This site on an exonuclease from Rhodobacterales poses a mixed chemical problem: nonpolar side chains on its strands lie beside acidic groups and exposed backbone. A binder has to cover the oily surface while giving polar groups a substitute for the water it displaces.

The target sequence: MPDGDFQFIALDVETACGDSASICQIGIACVGHDDTIHMWSVYVDPQMAFAPFNTQLHGIGADTVRGAPTFAQIWPAMVPLLSRHPMVQHSRFDEKAINAACRAHQLPRPRLT

The starting minibinder, 63 residues long: RIRRVAHYEIRDGRLRVGDDEVDVRELFADDRRRRIAAKRVGDRVIVVRRLGPDRYSVTIFEL

A model of the two together, with the target as the first chain:
């Protein structure tokens, strides 16, 4: 996972099914104040079944996330990085998914600005 | 300070940013399962999401 001082961070998530809490991949692109760009992603075990529609869209299935951390295992480690930097708007889908996953895992929802 | 100046979808991966041309497919060449990438192009940054095999969502920011 990148660390450093970034100009902004772009975030994207994928979900395993129609449950907003079913995050199965988190990706970030960290854009430095100069020419540095750091890209990082992690598969997440959503702890629920994958819907065929979702797997057809993004190519992620149960085998893909075998042995991956759960949202509760990875998200708290990401929060310090994400909270320190401006976040560029992606979609309300990403925001909804993160909020739902935080709620499902009884994690605080950080203010991401 | 950071301002979004364009957003659109493309299908062949080739994109013009100012006076430069970028092939966004190259941003995913090292890991074809990765879905988001970024690249600095002059005074701008492009953020690219791979939506499918030949489909990309591109957002351009001015620094």
């Amino acid at each position: 996972m990148p660390d450093g001082d970034f100009q902004f961070i772009a975030l994207d998530v994928e979900t395993a099914c129609g449950d907003s809490a079913s995050i199965c991949q988190i990706g970030i692109a960290c854009v430095g104040h100069d020419d540095t760009i750091h890209m990082w992603s992690v598969y997440v075990d959503p702890q629920m079944a994958f819907a065929p529609f979702n797997t057809q869209l993004h190519g992620i299935g149960a085998d893909t996330v075998r042995g991956a951390p759960t949202f509760a295992q990875i998200w708290p480690a990401m929060v310090p990085l994400l909270s320190r930097h401006p976040m560029v708007q992606h979609s309300r889908f990403d925001e909804k998914a993160i909020n739902a996953a935080c709620r499902a895992h009884q994690l605080p929802r950080p203010r991401l600005t | 300070r950071i301002r979004r100046v364009a957003h659109y979808e493309i299908r062949d991966g080739r994109l013009r940013v100012g006076d430069d041309e970028v092939d966004v497919r190259e941003l995913f060449a090292d890991d074809r399962r990765r879905r988001i990438a970024a690249k600095r192009v002059g005074d701008r940054v492009i953020v690219v999401r791979r939506l499918g095999p030949d489909r990309y969502s591109v957002t351009i920011f001015e620094l």

The structures and binding effects here are model predictions, and experiments might show something different.

At the start, binder Ile36 rests on target Ala10, Leu11, Asp12, Gly27 and Ile28. Binder Ile2, Val45, Val47 and Phe61 gather around target Phe8, and binder Arg49 pairs with target Asp12 and Asp94. Each step makes its mutations in the reference, meaning the best binder so far.

Does alanine in place of Val48 make this a weaker binder of the target? No, it is predicted to be a far stronger one, and it becomes the reference. Neither side chain keeps contact with the target. Elsewhere, binder Arg40 gains a hydrogen bond to the backbone of target Gly32, and binder Leu63 meets target Gln7, so the benefit may be indirect.

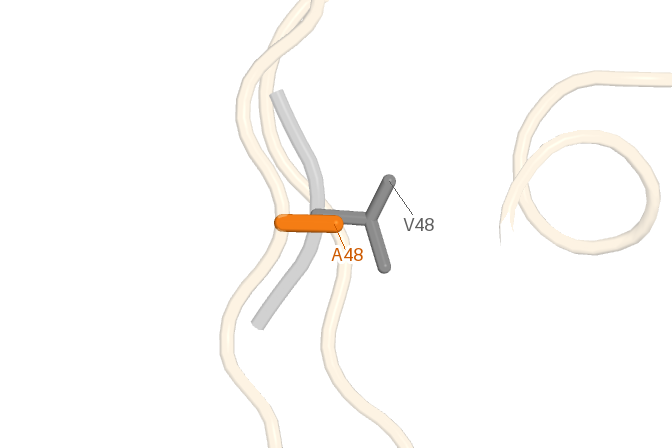
Alanine in place of Val48, with no target residue near enough to draw; close-ups show old side chains gray, new ones orange and target residues blue. Each close-up shows one of several predicted models, with close polar atoms joined by dashes; the description keeps to bonds found in a majority of the models.

Does glutamate in place of Arg49 do anything to binding at all? Yes, it greatly weakens predicted binding. Arginine forms salt bridges with target Asp12 and Asp94 and hydrogen bonds to the backbone of target Leu11 and Gln89. The variant cannot be placed reliably, probably because glutamate repels those acids and cannot donate those bonds.

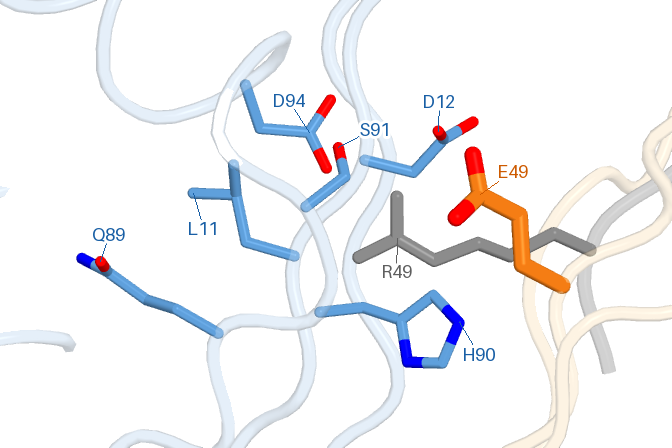
Glutamate in place of Arg49, near target Leu11, Asp12, Gln89 and Asp94.

Is the variant with threonine in place of Ile2 worth pursuing for binding? No, it is expected to bind far worse. Isoleucine lies against target Phe8, and with threonine no dependable bound arrangement emerges. A smaller, more polar side chain is plausibly a poor cover for that aromatic ring.

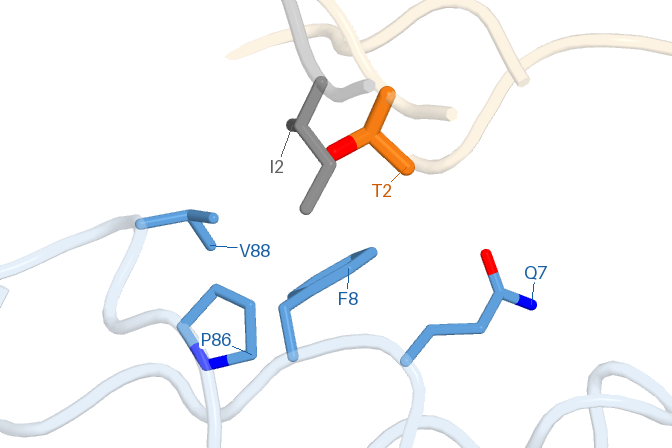
Threonine in place of Ile2, near target Gln7, Phe8, Pro86 and Val88.

Do aspartate in place of His7 and leucine in place of Phe61 make this a weaker binder? Yes, a far weaker one in the prediction. Histidine only grazes target Gln89, while phenylalanine leans on target Val88. The variant's position is too uncertain to assign contacts, and either the added charge or the lost ring could be responsible.

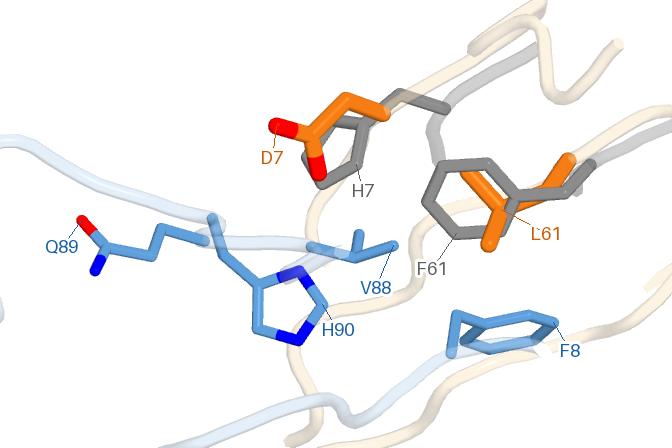
Aspartate in place of His7 and leucine in place of Phe61, near target Phe8, Val88, Gln89 and His90.

Do histidine in place of Arg35 and leucine in place of Arg40 affect binding at all? Yes, modelled binding weakens sharply. Binder position 35 keeps target Glu14 but trades target His58 for a hydrogen bond to target Gln25. Leucine touches target Asp35 but cannot make arginine's hydrogen bonds to the backbone of target Gly32 and Asp34, and binder Leu63 leaves target Gln7. Removing positive charges beside acids probably hurts, though neither mutation is tested alone.

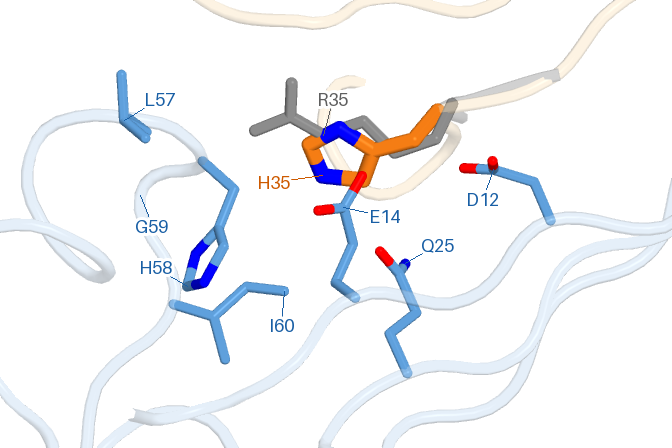
Histidine in place of Arg35, near target Glu14, Gln25 and His58.

Is it worth pursuing valine in place of Ala37 together with methionine in place of Phe61? No, computed binding is much worse. In the reference, alanine brushes target Ala29 and Met39, and phenylalanine contacts target Val88. The variant gives no trustworthy complex, so contacts cannot say which mutation matters.

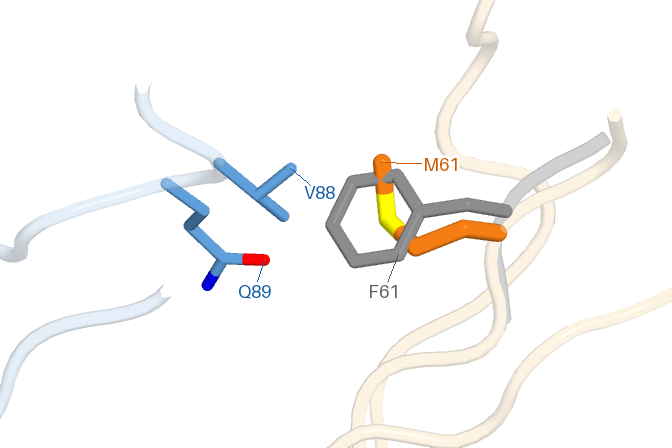
Methionine in place of Phe61, near target Val88 and Gln89.

Do lysine in place of Arg49 and valine in place of Phe61 weaken the binder? No, it is predicted to be stronger, and both mutations enter the reference. Lysine preserves the salt bridges to target Asp12 and Asp94 and the backbone bonds to target Leu11 and Gln89, and adds packing against that glutamine. Valine meets target Phe8, whereas phenylalanine meets target Val88. Keeping the charge while adjusting the fit may explain the gain, which cannot be assigned to either mutation alone.

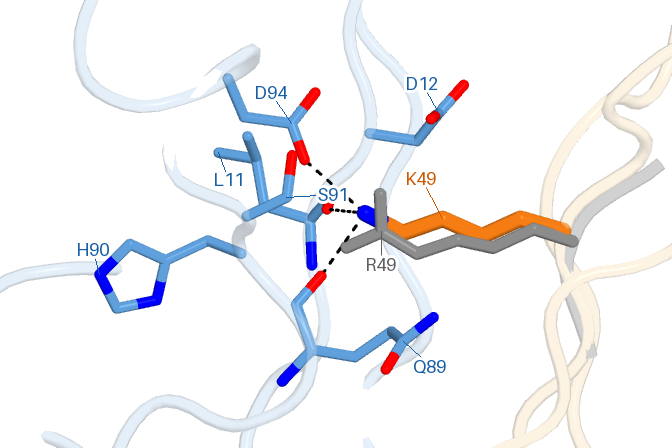
Lysine in place of Arg49, near target Leu11, Asp12, Gln89 and Asp94.

Does leucine in place of Thr59 do anything to binding? Yes, it is expected to weaken it greatly. Threonine's hydrogen bond to target Gln89 gives way to packing against target Val88, Gln89 and His90. Binder Lys49 and Ser57 also meet that histidine, but hydrogen bonds vanish between binder Lys49 and target Leu11 and between binder Arg33 and target Gln25. The extra packing seems not to repay those losses.

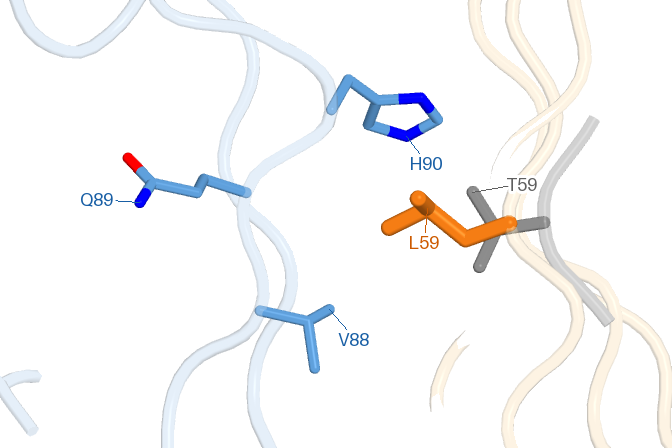
Leucine in place of Thr59, near target Val88, Gln89 and His90.

Is a variant with valine in place of Lys39 and phenylalanine in place of Tyr56 worth pursuing? No, its predicted binding is far worse. Before and after, binder position 39 only skims target Ile37, and position 56 has no lasting contact. The damage may be indirect: binder Arg33 loses its hydrogen bond to target Gln25, and binder Arg40 those to target Gln7 and Gly32.

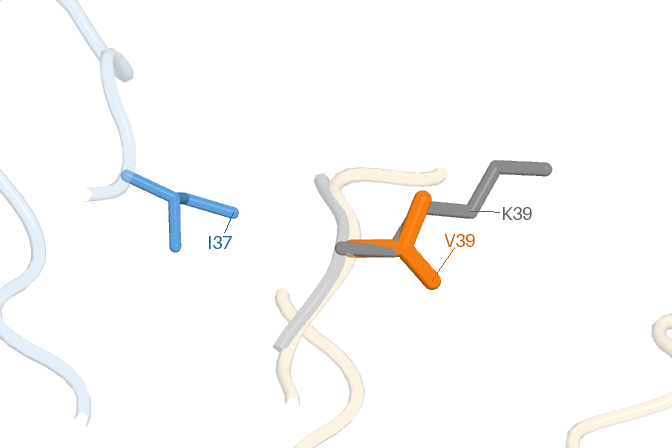
Valine in place of Lys39, near target Ile37.

Does valine in place of Lys39, combined with leucine in place of Thr59, make a weaker binder? No, computed binding is about unchanged, and the reference stays. Valine, like lysine, hardly reaches target Ile37. Leucine gives up the bond to target Gln89 but now touches only target Val88. Valine apparently offsets the cost of leucine alone, perhaps by letting the binder sit differently, though its own contacts do not show how.

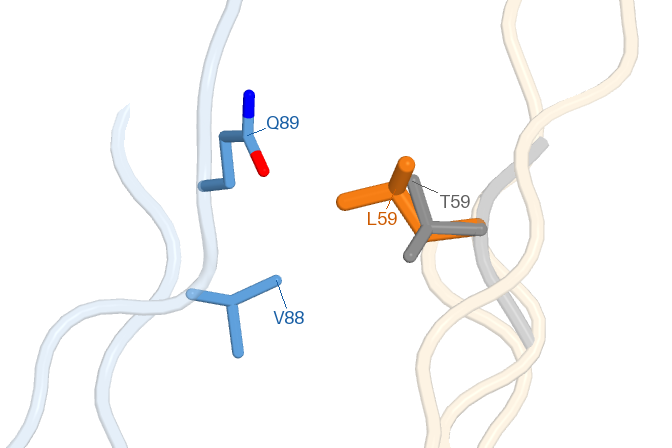
Leucine in place of Thr59, near target Val88 and Gln89.

Does proline in place of Asp30 change binding at all? Yes, the prediction is weaker binding. Neither residue holds a contact with the target, so the interface offers no explanation. Proline may restrict this binder loop unfavorably.

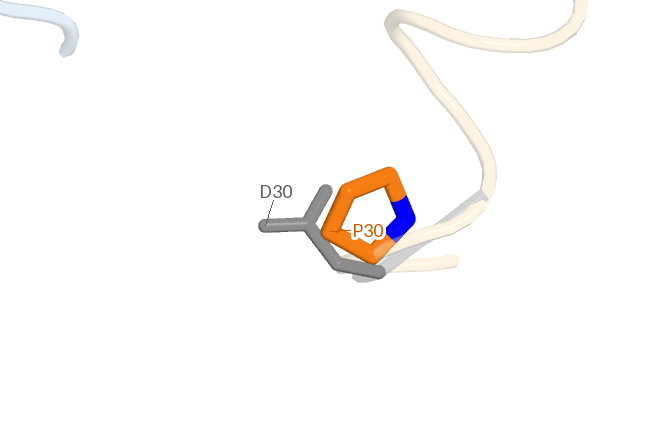
Proline in place of Asp30, with no target residue near enough to draw.

Is leucine in place of Ala37 worth pursuing for binding? No, it is modelled to bind much worse. Leucine reaches target Met39 as faintly as alanine does, while binder Arg40 loses hydrogen bonds to target Gln7, Gly32 and Asp34. The added bulk may disturb the binder strand that carries both positions.

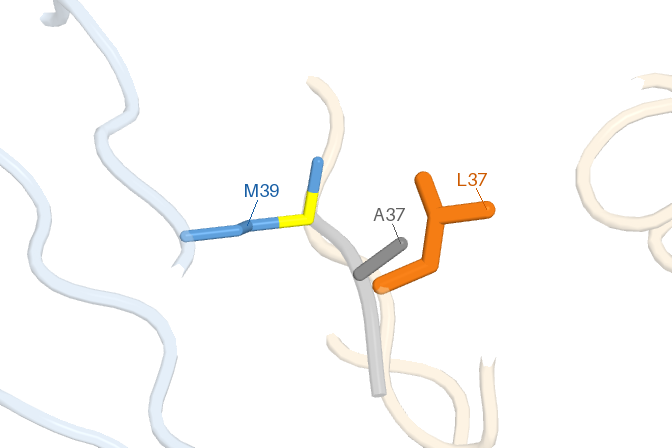
Leucine in place of Ala37, near target Met39.

Do proline in place of Arg32 and leucine in place of Thr59 make the binder weaker? Yes, far weaker by prediction. Binder position 32 has no steady partner either way. Leucine again swaps threonine's hydrogen bond for contact with target Val88, Gln89 and His90, and binder Arg33 and Lys49 again lose their bonds to target Gln25 and Leu11, respectively. The likeness to leucine alone suggests the same cause, despite a new backbone bond from binder Ser57 to target His90.

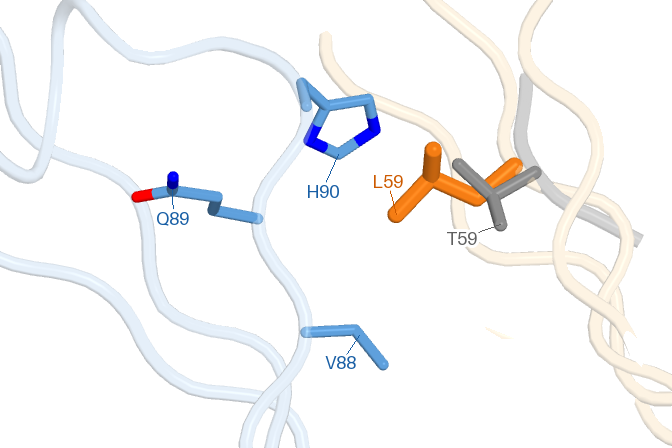
Leucine in place of Thr59, near target Val88, Gln89 and His90.

Does threonine in place of Leu51 have any effect on binding? Yes, it weakens computed binding. Both side chains make only glancing contact with target Leu57, so the contacts leave this loss unexplained.

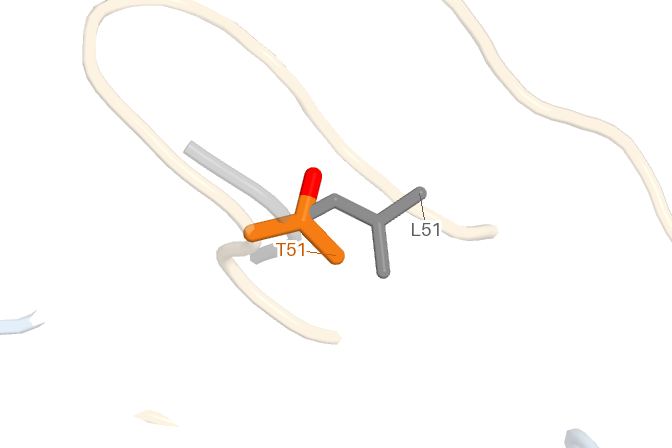
Threonine in place of Leu51, with no target residue near enough to draw.

Is the variant with leucine in place of Val5 and leucine in place of Arg50 worth pursuing? Yes, it is predicted to bind better, and it becomes the reference. Binder Leu5 reaches target Val88, where the shorter valine has no stable contact. Binder position 50 stays at the fringe of target Glu14, and binder Arg35 gains a hydrogen bond to the backbone of target His58. Either new interaction could help, and this step does not separate the mutations.

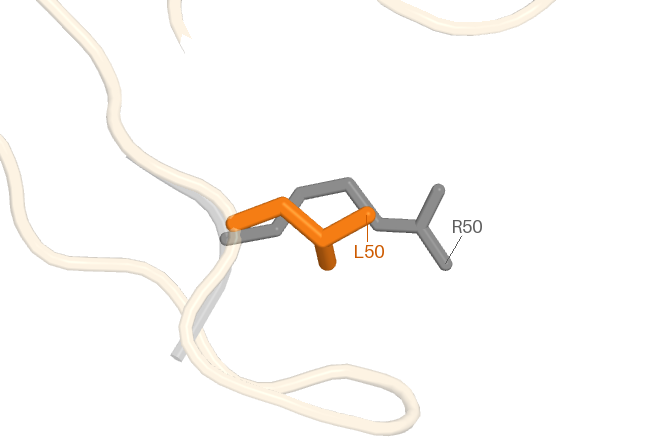
Leucine in place of Arg50, with no target residue near enough to draw.

Do proline in place of Arg32 and proline in place of Leu63 give a weaker binder? No, expected binding is about the same, and neither is kept. Binder position 32 still lacks a target partner, Pro63 retains leucine's contacts with target Gln7 and Phe8, and binder Ile2 picks up target Pro86. Proline's nonpolar ring seems an adequate substitute at the chain's end.

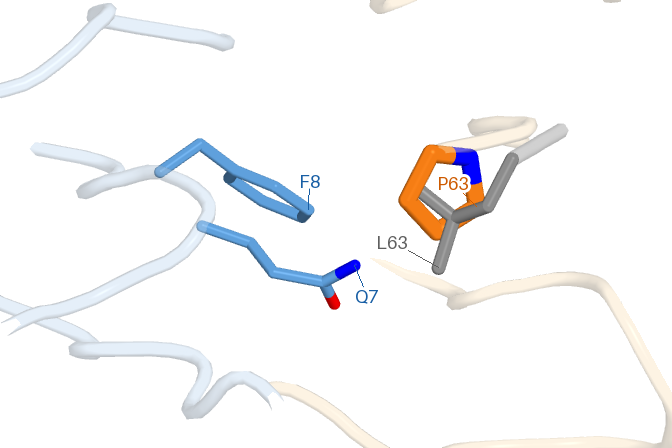
Proline in place of Leu63, near target Gln7 and Phe8.

Do leucine in place of Ile2 and methionine in place of Ala38 do anything to binding? Yes, predicted binding falls steeply. In the reference, isoleucine sits against target Phe8 and alanine against target Ile37; the variant finds no convincing placement. Methionine may crowd a snug spot, or leucine's shape may suit the ring less well.

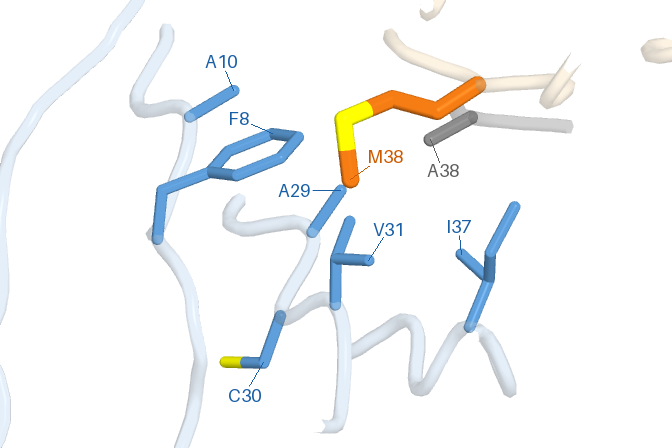
Methionine in place of Ala38, near target Phe8, Ala10, Ala29, Val31 and Ile37.

Is methionine in place of Ala37, with isoleucine in place of Val45, worth pursuing? No, it is computed to bind worse. Isoleucine adds target Ile37 to valine's contacts with target Phe8 and Val31, while methionine only brushes target Met39 and loses alanine's faint touch on target Ala29. Binder Arg33 and Arg34 leave target Tyr43 and Met39, and binder Arg35 moves its hydrogen bond from the backbone of target His58 to that of Leu57. Disturbing this binder loop may outweigh the added packing.

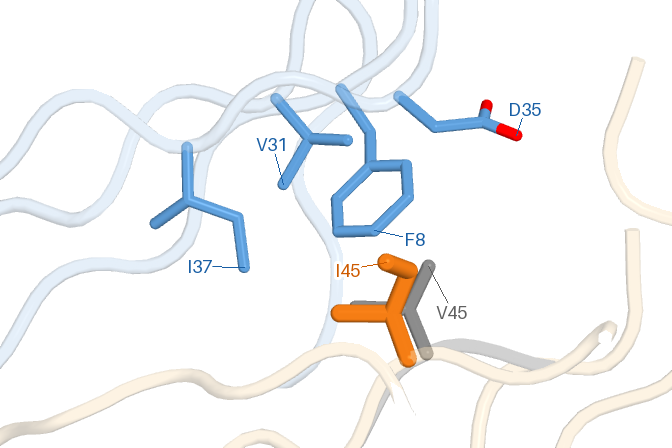
Isoleucine in place of Val45, near target Phe8, Val31, Asp35 and Ile37.

The best design overall carries Leu5, Ala48, Lys49, Leu50 and Val61. It is predicted to bind far better than the start, with a confidently modelled interface.

Its sequence: RIRRLAHYEIRDGRLRVGDDEVDVRELFADDRRRRIAAKRVGDRVIVAKLLGPDRYSVTIVEL

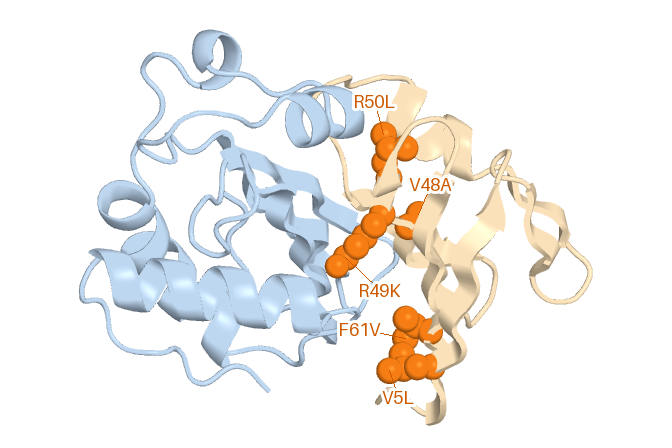
The final complex, with the target pale blue, the binder pale orange and side chains that differ from the start as orange spheres.

What, then, does this target want from a binder? The predictions favor aliphatic side chains over its nonpolar surface. Binder Ile36 lies across the target's strands, binder Ile2, Val45, Val47, Val61 and Leu63 surround target Phe8, binder Ala38 meets target Ile37, and binder Leu5 covers target Val88. They also favor positive hydrogen bond donors beside the acids: binder Lys49 at target Asp12 and Asp94, binder Arg35 at target Glu14, and binder Arg40 at target Asp35, each also bonding to target backbone.

On the binder, the predictions favor alanine at positions 37 and 48, and disfavor an acid at 49, threonine at 2 or 51, and proline at 30. Leucine at 59 is tolerated only alongside Val39 among the variants tried. More broadly, they argue against adding bulk that gains packing at the price of existing hydrogen bonds.